# Mutational analysis of a minibinder against a DinB family protein

A phenylalanine in a loop, next to a histidine-rich helical surface, marks the site examined on this DinB family protein from a Flavobacteriales bacterium. The binder is an 81-residue helical miniprotein. All structures and effects described here come from computation, and none from experiment.

Target sequence: MQPLVAYNVSVLEKIDQVLLQLSDEEMARPSDLLFGSSVGQHFRHILEFYECLLAHVREGSFSYDRRQRNLLIETEVTAARASAVRSISLLNELREDKVLAMESELPDTPDMSSQMTTLKRELAYLADHGVHHLAMIRIALEQELKHVSFPDHLGVAASTRNFRQR

Starting binder: DDDEDDDDLDLEDIEAILELIQKVAELFKEFMKDGDTEEYAEKLEKLIKDFKENHDPELFKEFRKLFPYFMDFWIDLLPGR

Backbone model:
Amino acid sequence: MQPLVAYNVSVLEKIDQVLLQLSDEEMARPSDLLFGSSVGQHFRHILEFYECLLAHVREGSFSYDRRQRNLLIETEVTAARASAVRSISLLNELREDKVLAMESELPDTPDMSSQMTTLKRELAYLADHGVHHLAMIRIALEQELKHVSFPDHLGVAASTRNFRQR
Amino acid sequence: DDDEDDDDLDLEDIEAILELIQKVAELFKEFMKDGDTEEYAEKLEKLIKDFKENHDPELFKEFRKLFPYFMDFWIDLLPGR
């Protein structure tokens, strides 16, 4: 449990390190490398998945498809950083794995699908989800903004880092 | 049933979008291996340009709406299925 919590905290800390270097305009700027999306939209997507899971651990049921959206997160650096800090705080309170119900929307029906998962399974998913969106963010920022310094391992798969024996 | 949607894109259009998504996923996979952002960006711009030249502009708009969802599916398919 704790190694997976620490990994997710490291993902959010890397997000915060990048956010500290951006202006709100740079957050909101559309990028052709992101197919017209902004880096802020990718940050919001990562952060809202964390907020969704962590807000519902005690209740035992959640839905990423029905997550609350806060559009300030994609355009205001301070809002995005506040989200990251809140999720880091909640992650550090986790102690034990737990069975959760995940509800998902289906095409062609108003009904929800429900499947069983665990907190550890979802934390592993969120870390991989976050790393892949961060890779997209890195591509856009590295090509478009020279002043941004990237944390080590941003967008590098965990298996590659582990092979390096770090 | 009731036919509320899905008639804006024909099967050929859907196949074109899925092919572009697959090619982008392949480029991204190569980027994840060697980290060459300039090479990735150059190849991606060429794929997009070729797609826009061969298809109705509305089709790329549909691709842009769908791609974030396919990126999440792609992550789901990698390690855990």
């Amino acid at each position: 449990m704790q190694p997976l919590v620490a990994y997710n905290v490291s993902v959010l800390e890397k997000i915060d390190q990048v956010l500290l270097q951006l202006s709100d305009e740079e957050m909101a700027r559309p990028s052709d490398l992101l197919f017209g999306s902004s880096v802020g939209q990718h940050f919001r997507h990562i952060l809202e998945f964390y907020e969704c899971l962590l807000a519902h651990v005690r209740e035992g049921s959640f839905s990423y498809d029905r997550r609350q959206r806060n559009l300030l997160i994609e355009t205001e650096v301070t809002a995005a950083r506040a989200s990251a800090v809140r999720s880091i705080s909640l992650l550090n309170e986790l102690r034990e794995d737990k069975v959760l119900a995940m509800e998902s929307e289906l095409p062609d029906t108003p009904d929800m699908s429900s499947q069983m998962t665990t907190l550890k399974r979802e934390l592993a998913y969120l870390a991989d989800h976050g790393v892949h969106h961060l890779a997209m963010i890195r591509i856009a920022l590295e090509q478009e903004l020279k002043h941004v310094s990237f944390p080590d391992h941003l967008g590098v798969a965990a298996s590659t880092r582990n092979f390096r024996q770090r | 049933d009731d036919d509320e949607d899905d008639d804006d894109l024909d099967l050929e259009d859907i196949e074109a979008i899925l092919e572009l998504i697959q090619k982008v996923a392949e480029l991204f996979k190569e980027f994840m291996k060697d980290g060459d952002t300039e090479e990735y960006a150059e190849k991606l711009e060429k794929l997009i340009k070729d797609f826009k030249e061969n298809h109705d502009p509305e089709l790329f708009k549909e691709f842009r709406k769908l791609f974030p969802y396919f990126m999440d599916f792609w992550i789901d398919l990698l390690p855990g299925r």

Each mutant is made from, and compared with, the best design so far, called the baseline. The first baseline is the starting binder, which cannot be placed reliably on the target. Residues belong to the binder unless marked as the target's.

(1) The predicted outcome of R64F is a loss of binding. An aromatic ring replaces a flexible, positively charged side chain in helix 3. Neither design has a dependable position on the target, so contacts cannot explain the loss. R64 stays.

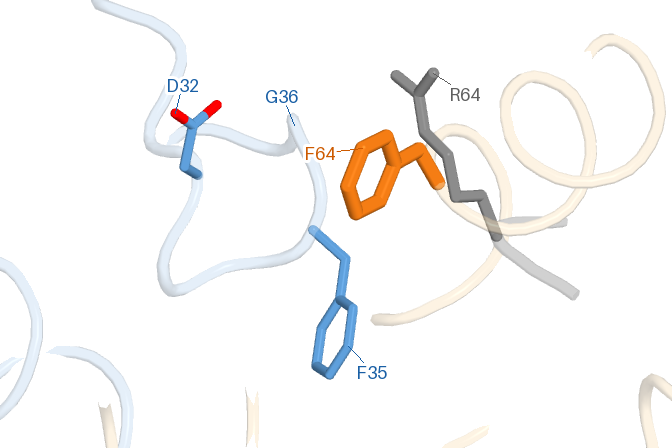
R64F near target D32, F35 and G36, with the old side chain in gray, the new one in orange and target residues in blue. The close-ups each come from a single predicted structure, whose polar contacts are dashed; the discussion ignores those that don't recur across predictions.

(2) The modelled grip of the L78I mutant neither tightens nor loosens appreciably. The isoleucine, in the C-terminal loop, rests against target H132, whereas the baseline has no reliable contacts to compare. This exchange of similar hydrophobic side chains is not kept.

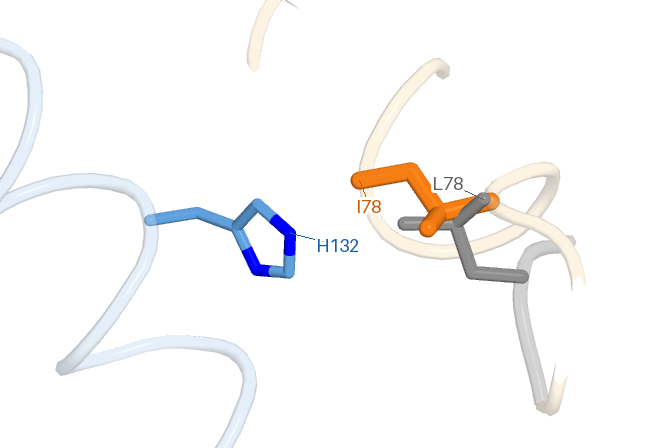
L78I beside target H132.

(3) Evaluating F60Y suggests better predicted binding. The mutation adds a hydroxyl to a ring in helix 3, and the binder now takes a defined position. Y60 only grazes target F35, too little contact to explain the gain. F60Y enters the baseline.

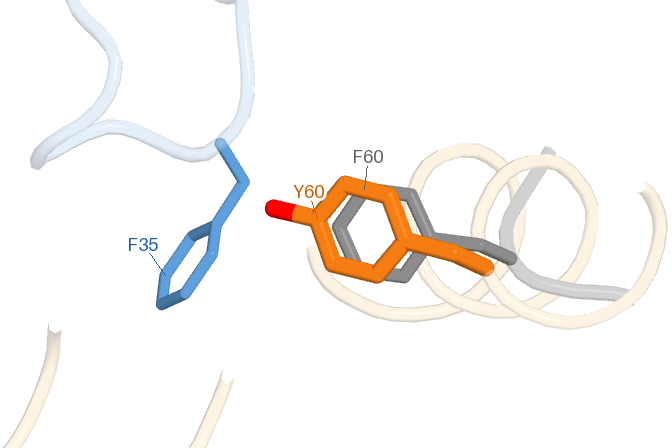
F60Y beside target F35.

(4) For T37S, computed binding is higher. In helix 2, T37 lies against target I139, E142 and Q143 and hydrogen-bonds to E142. Serine gives up the packing on target Q143 but hydrogen-bonds to both E142 and Q143, perhaps because the hydroxyl sits more freely without the methyl group. Elsewhere, F31 gains contact with target R138, while I48 leaves target F35, L78 leaves target H132, and the D34 backbone loses its hydrogen bond to target R164. T37S is carried forward.

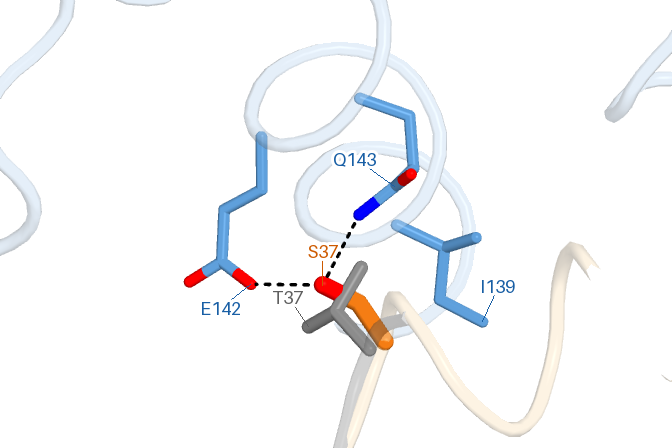
T37S with target I139, E142 and Q143.

(5) The F31M mutant shows a large predicted loss of binding relative to the baseline. F31, in helix 1, covers target A135, R138 and I139, and with methionine the binder has no settled placement. A flexible chain probably cannot replace the broad ring on this patch. F31 stays.

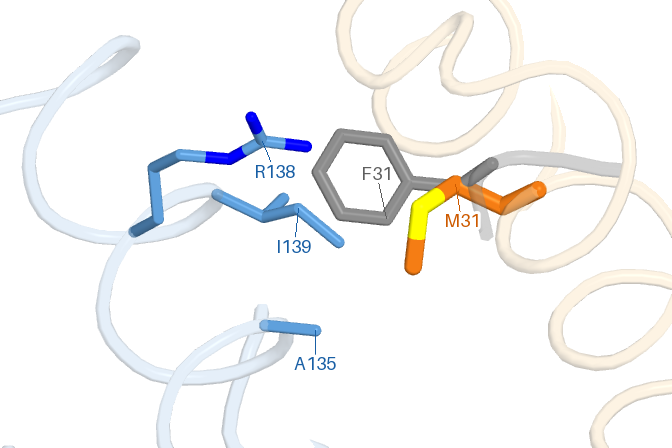
F31M with target A135, R138 and I139.

(6) Following S37R+G80Y, the target is expected to be bound far worse than by the baseline. S37 hydrogen-bonds to target E142 and Q143, loop residue G80 has no lasting contact, and the mutant cannot be positioned reliably. Arginine may be too long for the serine's niche, but the two effects cannot be separated. Both mutations are dropped.

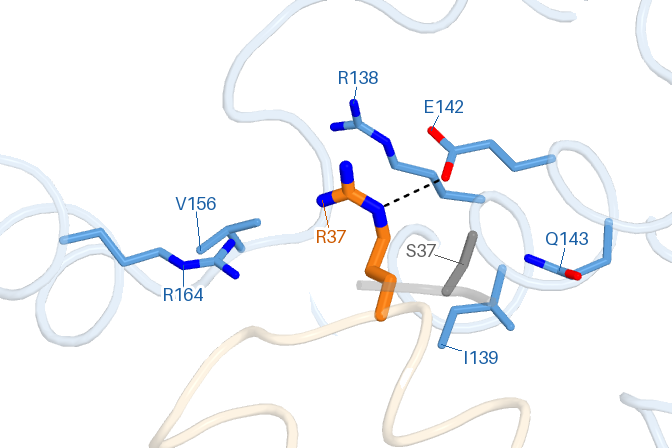
S37R with target R138, I139, E142, Q143, V156 and R164.

(7) The outcome of G80A is no real change in predicted binding. Where glycine has no steady partner, alanine brushes target D128, and L78 returns to target H132. These peripheral contacts seem to add little, and G80 stays.

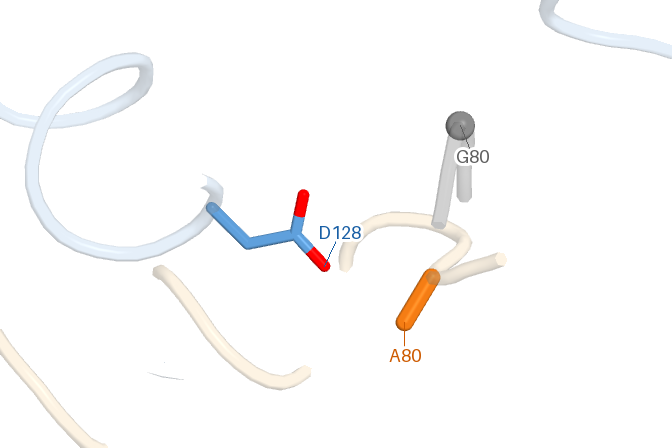
G80A near target D128, with the two designs superimposed.

(8) The computed grip of the L78Q mutant is about that of the baseline. L78 has no persistent contact in this baseline. Glutamine just reaches target H132, and D76 gains a hydrogen bond to target Y125. Together with L78I, this suggests that the position accepts both polar and hydrophobic side chains. L78 stays.

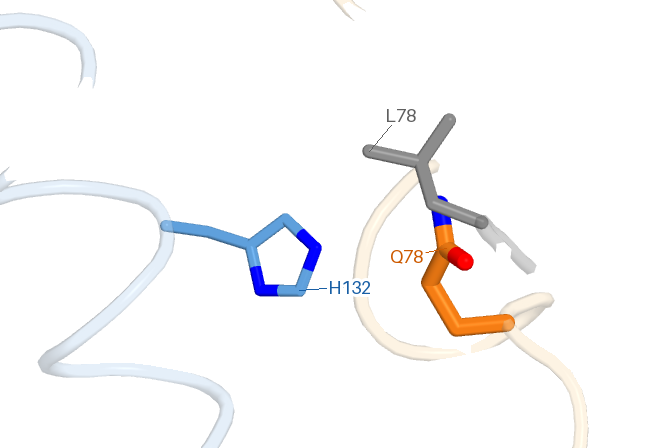
L78Q near target H132, with the two designs superimposed.

(9) Modelling F67L suggests essentially unchanged binding. F67, in helix 3, spans target F35 and M136, whereas leucine reaches only F35. The binder shifts, and D72 loses its hydrogen bond to target H133. The contacts do not explain why these losses cost so little. The baseline keeps F67.

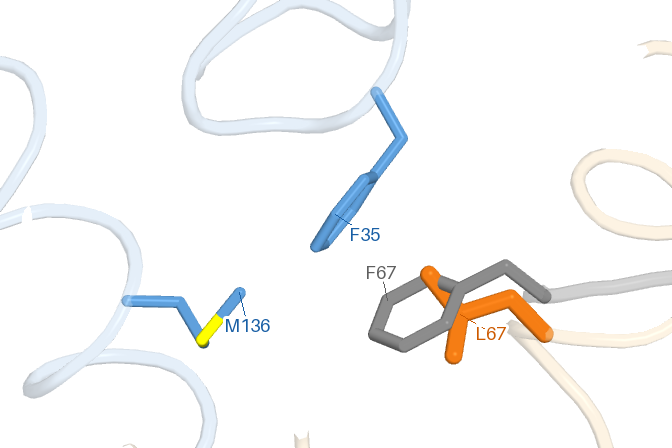
F67L with target F35 and M136.

(10) For A41W, predicted binding is much lower. A41, in helix 2, sits against target L33 and Q143, and the mutant has no well-defined binding position. The likely cause is that an indole ring cannot fit a space suited to a methyl group. A41 stays.

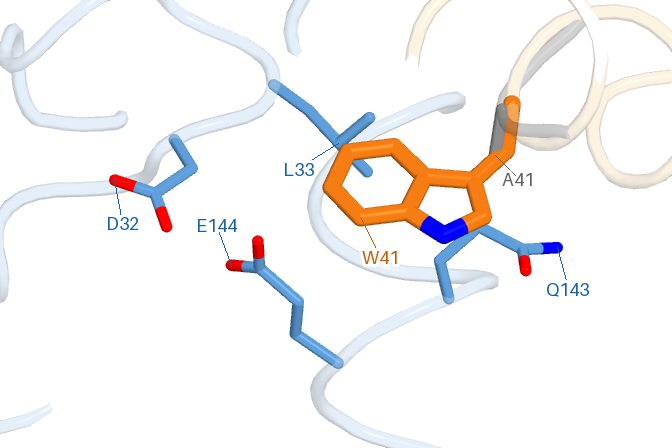
A41W with target D32, L33, Q143 and E144, with the two designs superimposed.

(11) The F63L+R64K mutant shows a large gain in computed binding over the baseline. Both helix 3 positions contact target F35 before and after, although lysine lacks the arginine's hydrogen bond to that residue's backbone. Y60 now lies fully against target F35, F67 gains target S37, and M71 moves from target M136 to Q41. The smaller side chains may let the helix settle against the target loop, but neither mutation is tested alone. Both are carried forward.

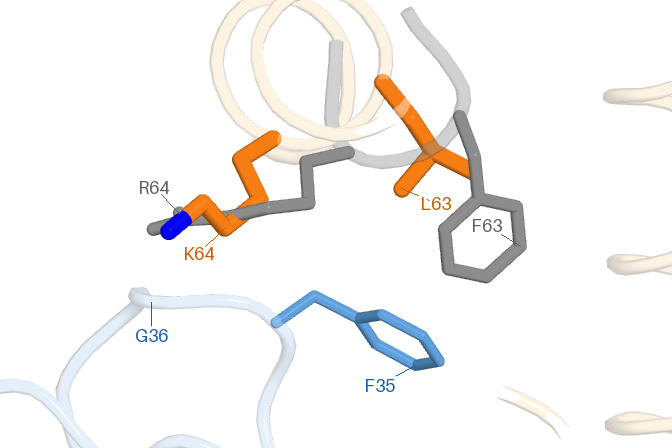
F63L+R64K with target F35 and G36.

(12) Following I75F, the target is predicted to be bound far more weakly. I75, in helix 4, rests on target H129, whereas phenylalanine lies on target H132. D72 loses its hydrogen bond to target H129, and F67 and M71 lose target S37 and Q41, respectively. The larger ring appears to disturb the fit well beyond its own position. I75 stays.

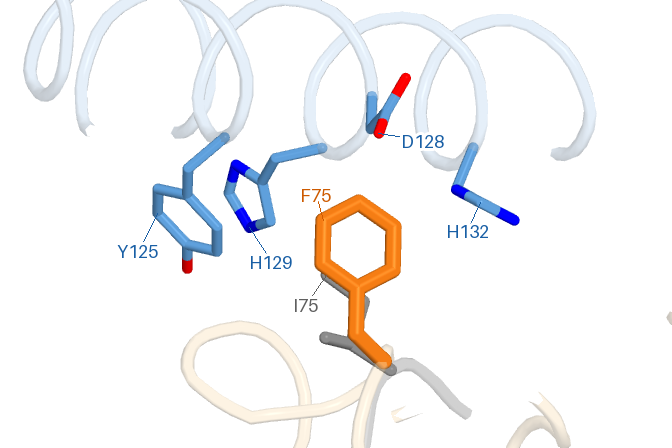
I75F with target Y125, D128, H129 and H132.

(13) The expected outcome of M32L+L63F is a loss of binding. M32, in helix 1, touches target H132 and A135, and leucine keeps only H132. The restored F63 still meets target F35, but the contacts that Y60, F67 and M71 gained in mutant 11 disappear. This hints that L63 supports that arrangement, although M32L may share responsibility for the loss. Neither mutation is kept.

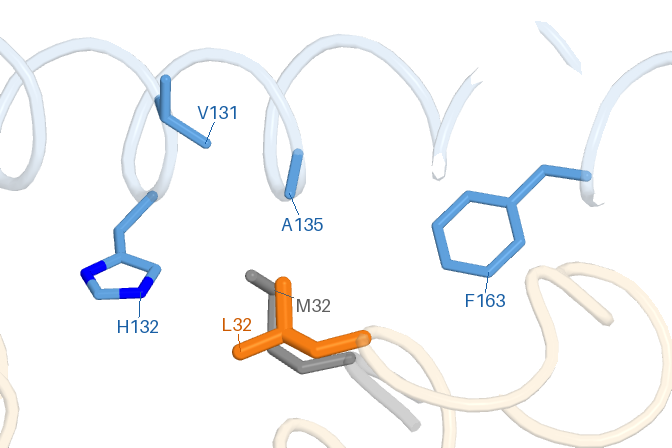
M32L with target V131, H132, A135 and F163.

(14) The modelled grip of the P68N mutant loosens. P68, in helix 3, skims target Q41, and asparagine makes similarly faint contact with target L34, F35 and S37. M32 loses target H132, and F67 loses target S37. Proline may therefore matter more for the backbone shape it imposes than for its own contacts. P68 stays.

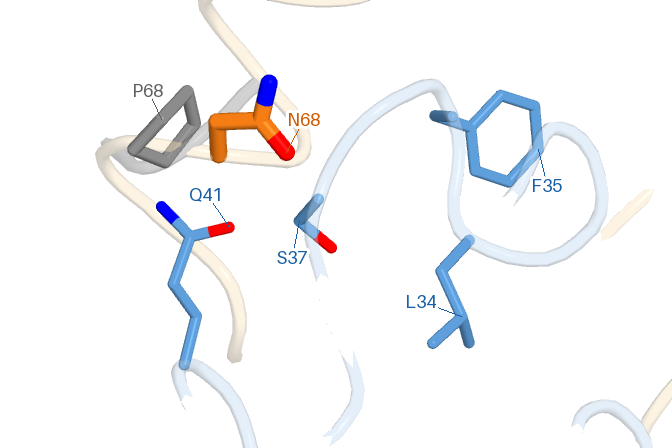
P68N with target L34, F35, S37 and Q41.

(15) Evaluating M71K suggests much poorer predicted binding. M71, in the loop between helices 3 and 4, lies against target Q41 and H42, and with lysine no reliable complex emerges. The two side chains are similar in length, so the cost probably comes from putting a charge in a packed position. M71 stays.

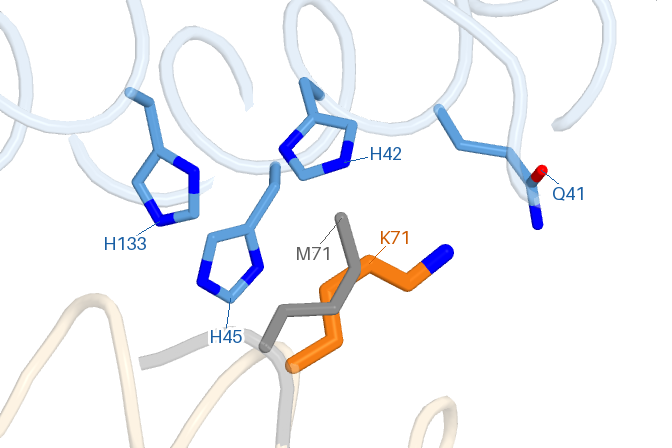
M71K with target Q41, H42, H45 and H133, with the two designs superimposed.

(16) For P79A, computed binding is lower. Loop residue P79 has no stable contact, whereas alanine meets target Y125 and D128. M71 trades target Q41 for M136, I75 gains target H133, and D76 hydrogen-bonds to target Y125. However, F67 loses target S37, and D72 loses its hydrogen bond to target H45. The new contacts apparently do not make up for those lost, or for the rigidity of proline. P79 stays.

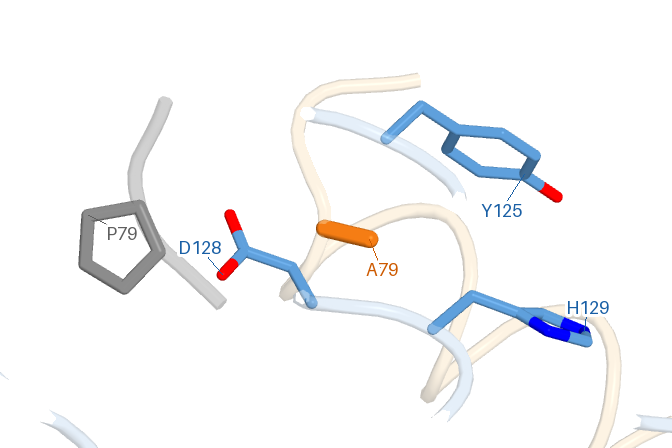
P79A with target Y125, D128 and H129, with the two designs superimposed.

(17) The L44G+L78P mutant shows a large loss in predicted binding relative to the baseline. L44, in helix 2, contacts target L33 and F35, and L78 now rests on target H132. The mutant cannot be placed with confidence. Glycine removes hydrophobic surface and may weaken the helix, while proline constrains the loop, so either could contribute. Both are dropped.

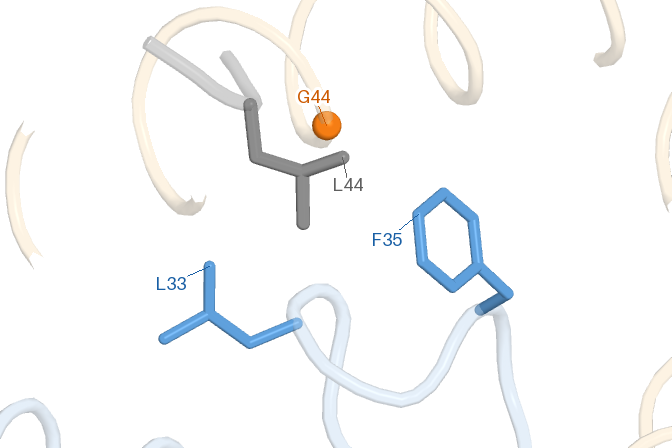
L44G with target L33 and F35.

The best design overall is mutant 11, which carries T37S+F60Y+F63L+R64K. It is predicted to bind far better than the starting binder, and its interface is modelled with confidence.

Final binder: DDDEDDDDLDLEDIEAILELIQKVAELFKEFMKDGDSEEYAEKLEKLIKDFKENHDPELYKELKKLFPYFMDFWIDLLPGR

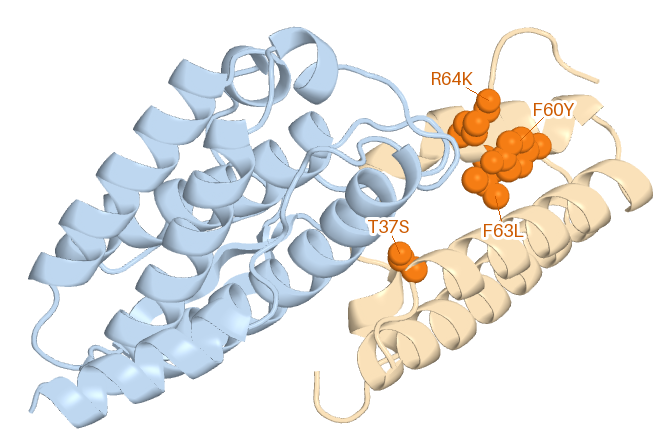
The final complex, with the target in pale blue, the binder in pale orange and the side chains that differ from the start as orange spheres.

The predictions favor a binder that surrounds target F35 with nonpolar surface, supplied here by V24, L44, I48, Y60, L63, F67 and probably the aliphatic part of K64. Tyrosine is preferred to phenylalanine at 60, L63 and K64 are favored as a pair, and leucine is tolerated at 67 in the baseline where it is tested.

Along the target helix from H132 to Q143, the favored design uses the large side chains of F28, F31, M32, Y40 and W74, with a ring preferred at 31. Small residues suit the end of this stretch: serine at 37 hydrogen-bonds to target E142 and Q143, and alanine at 41 fits against target L33 and Q143. Among the target's histidines, the predictions favor an uncharged M71 against H42, D72 hydrogen-bonded to H45, H129 and H133, and I75 against H129.

The predictions argue against bulky rings at 41 and 75, lysine at 71, methionine at 31, and the tested replacements of P68 and P79. Single mutations at 78 and 80 make little difference, so extra contacts from the binder's tail appear less useful than a close fit around target F35 and the neighboring helices.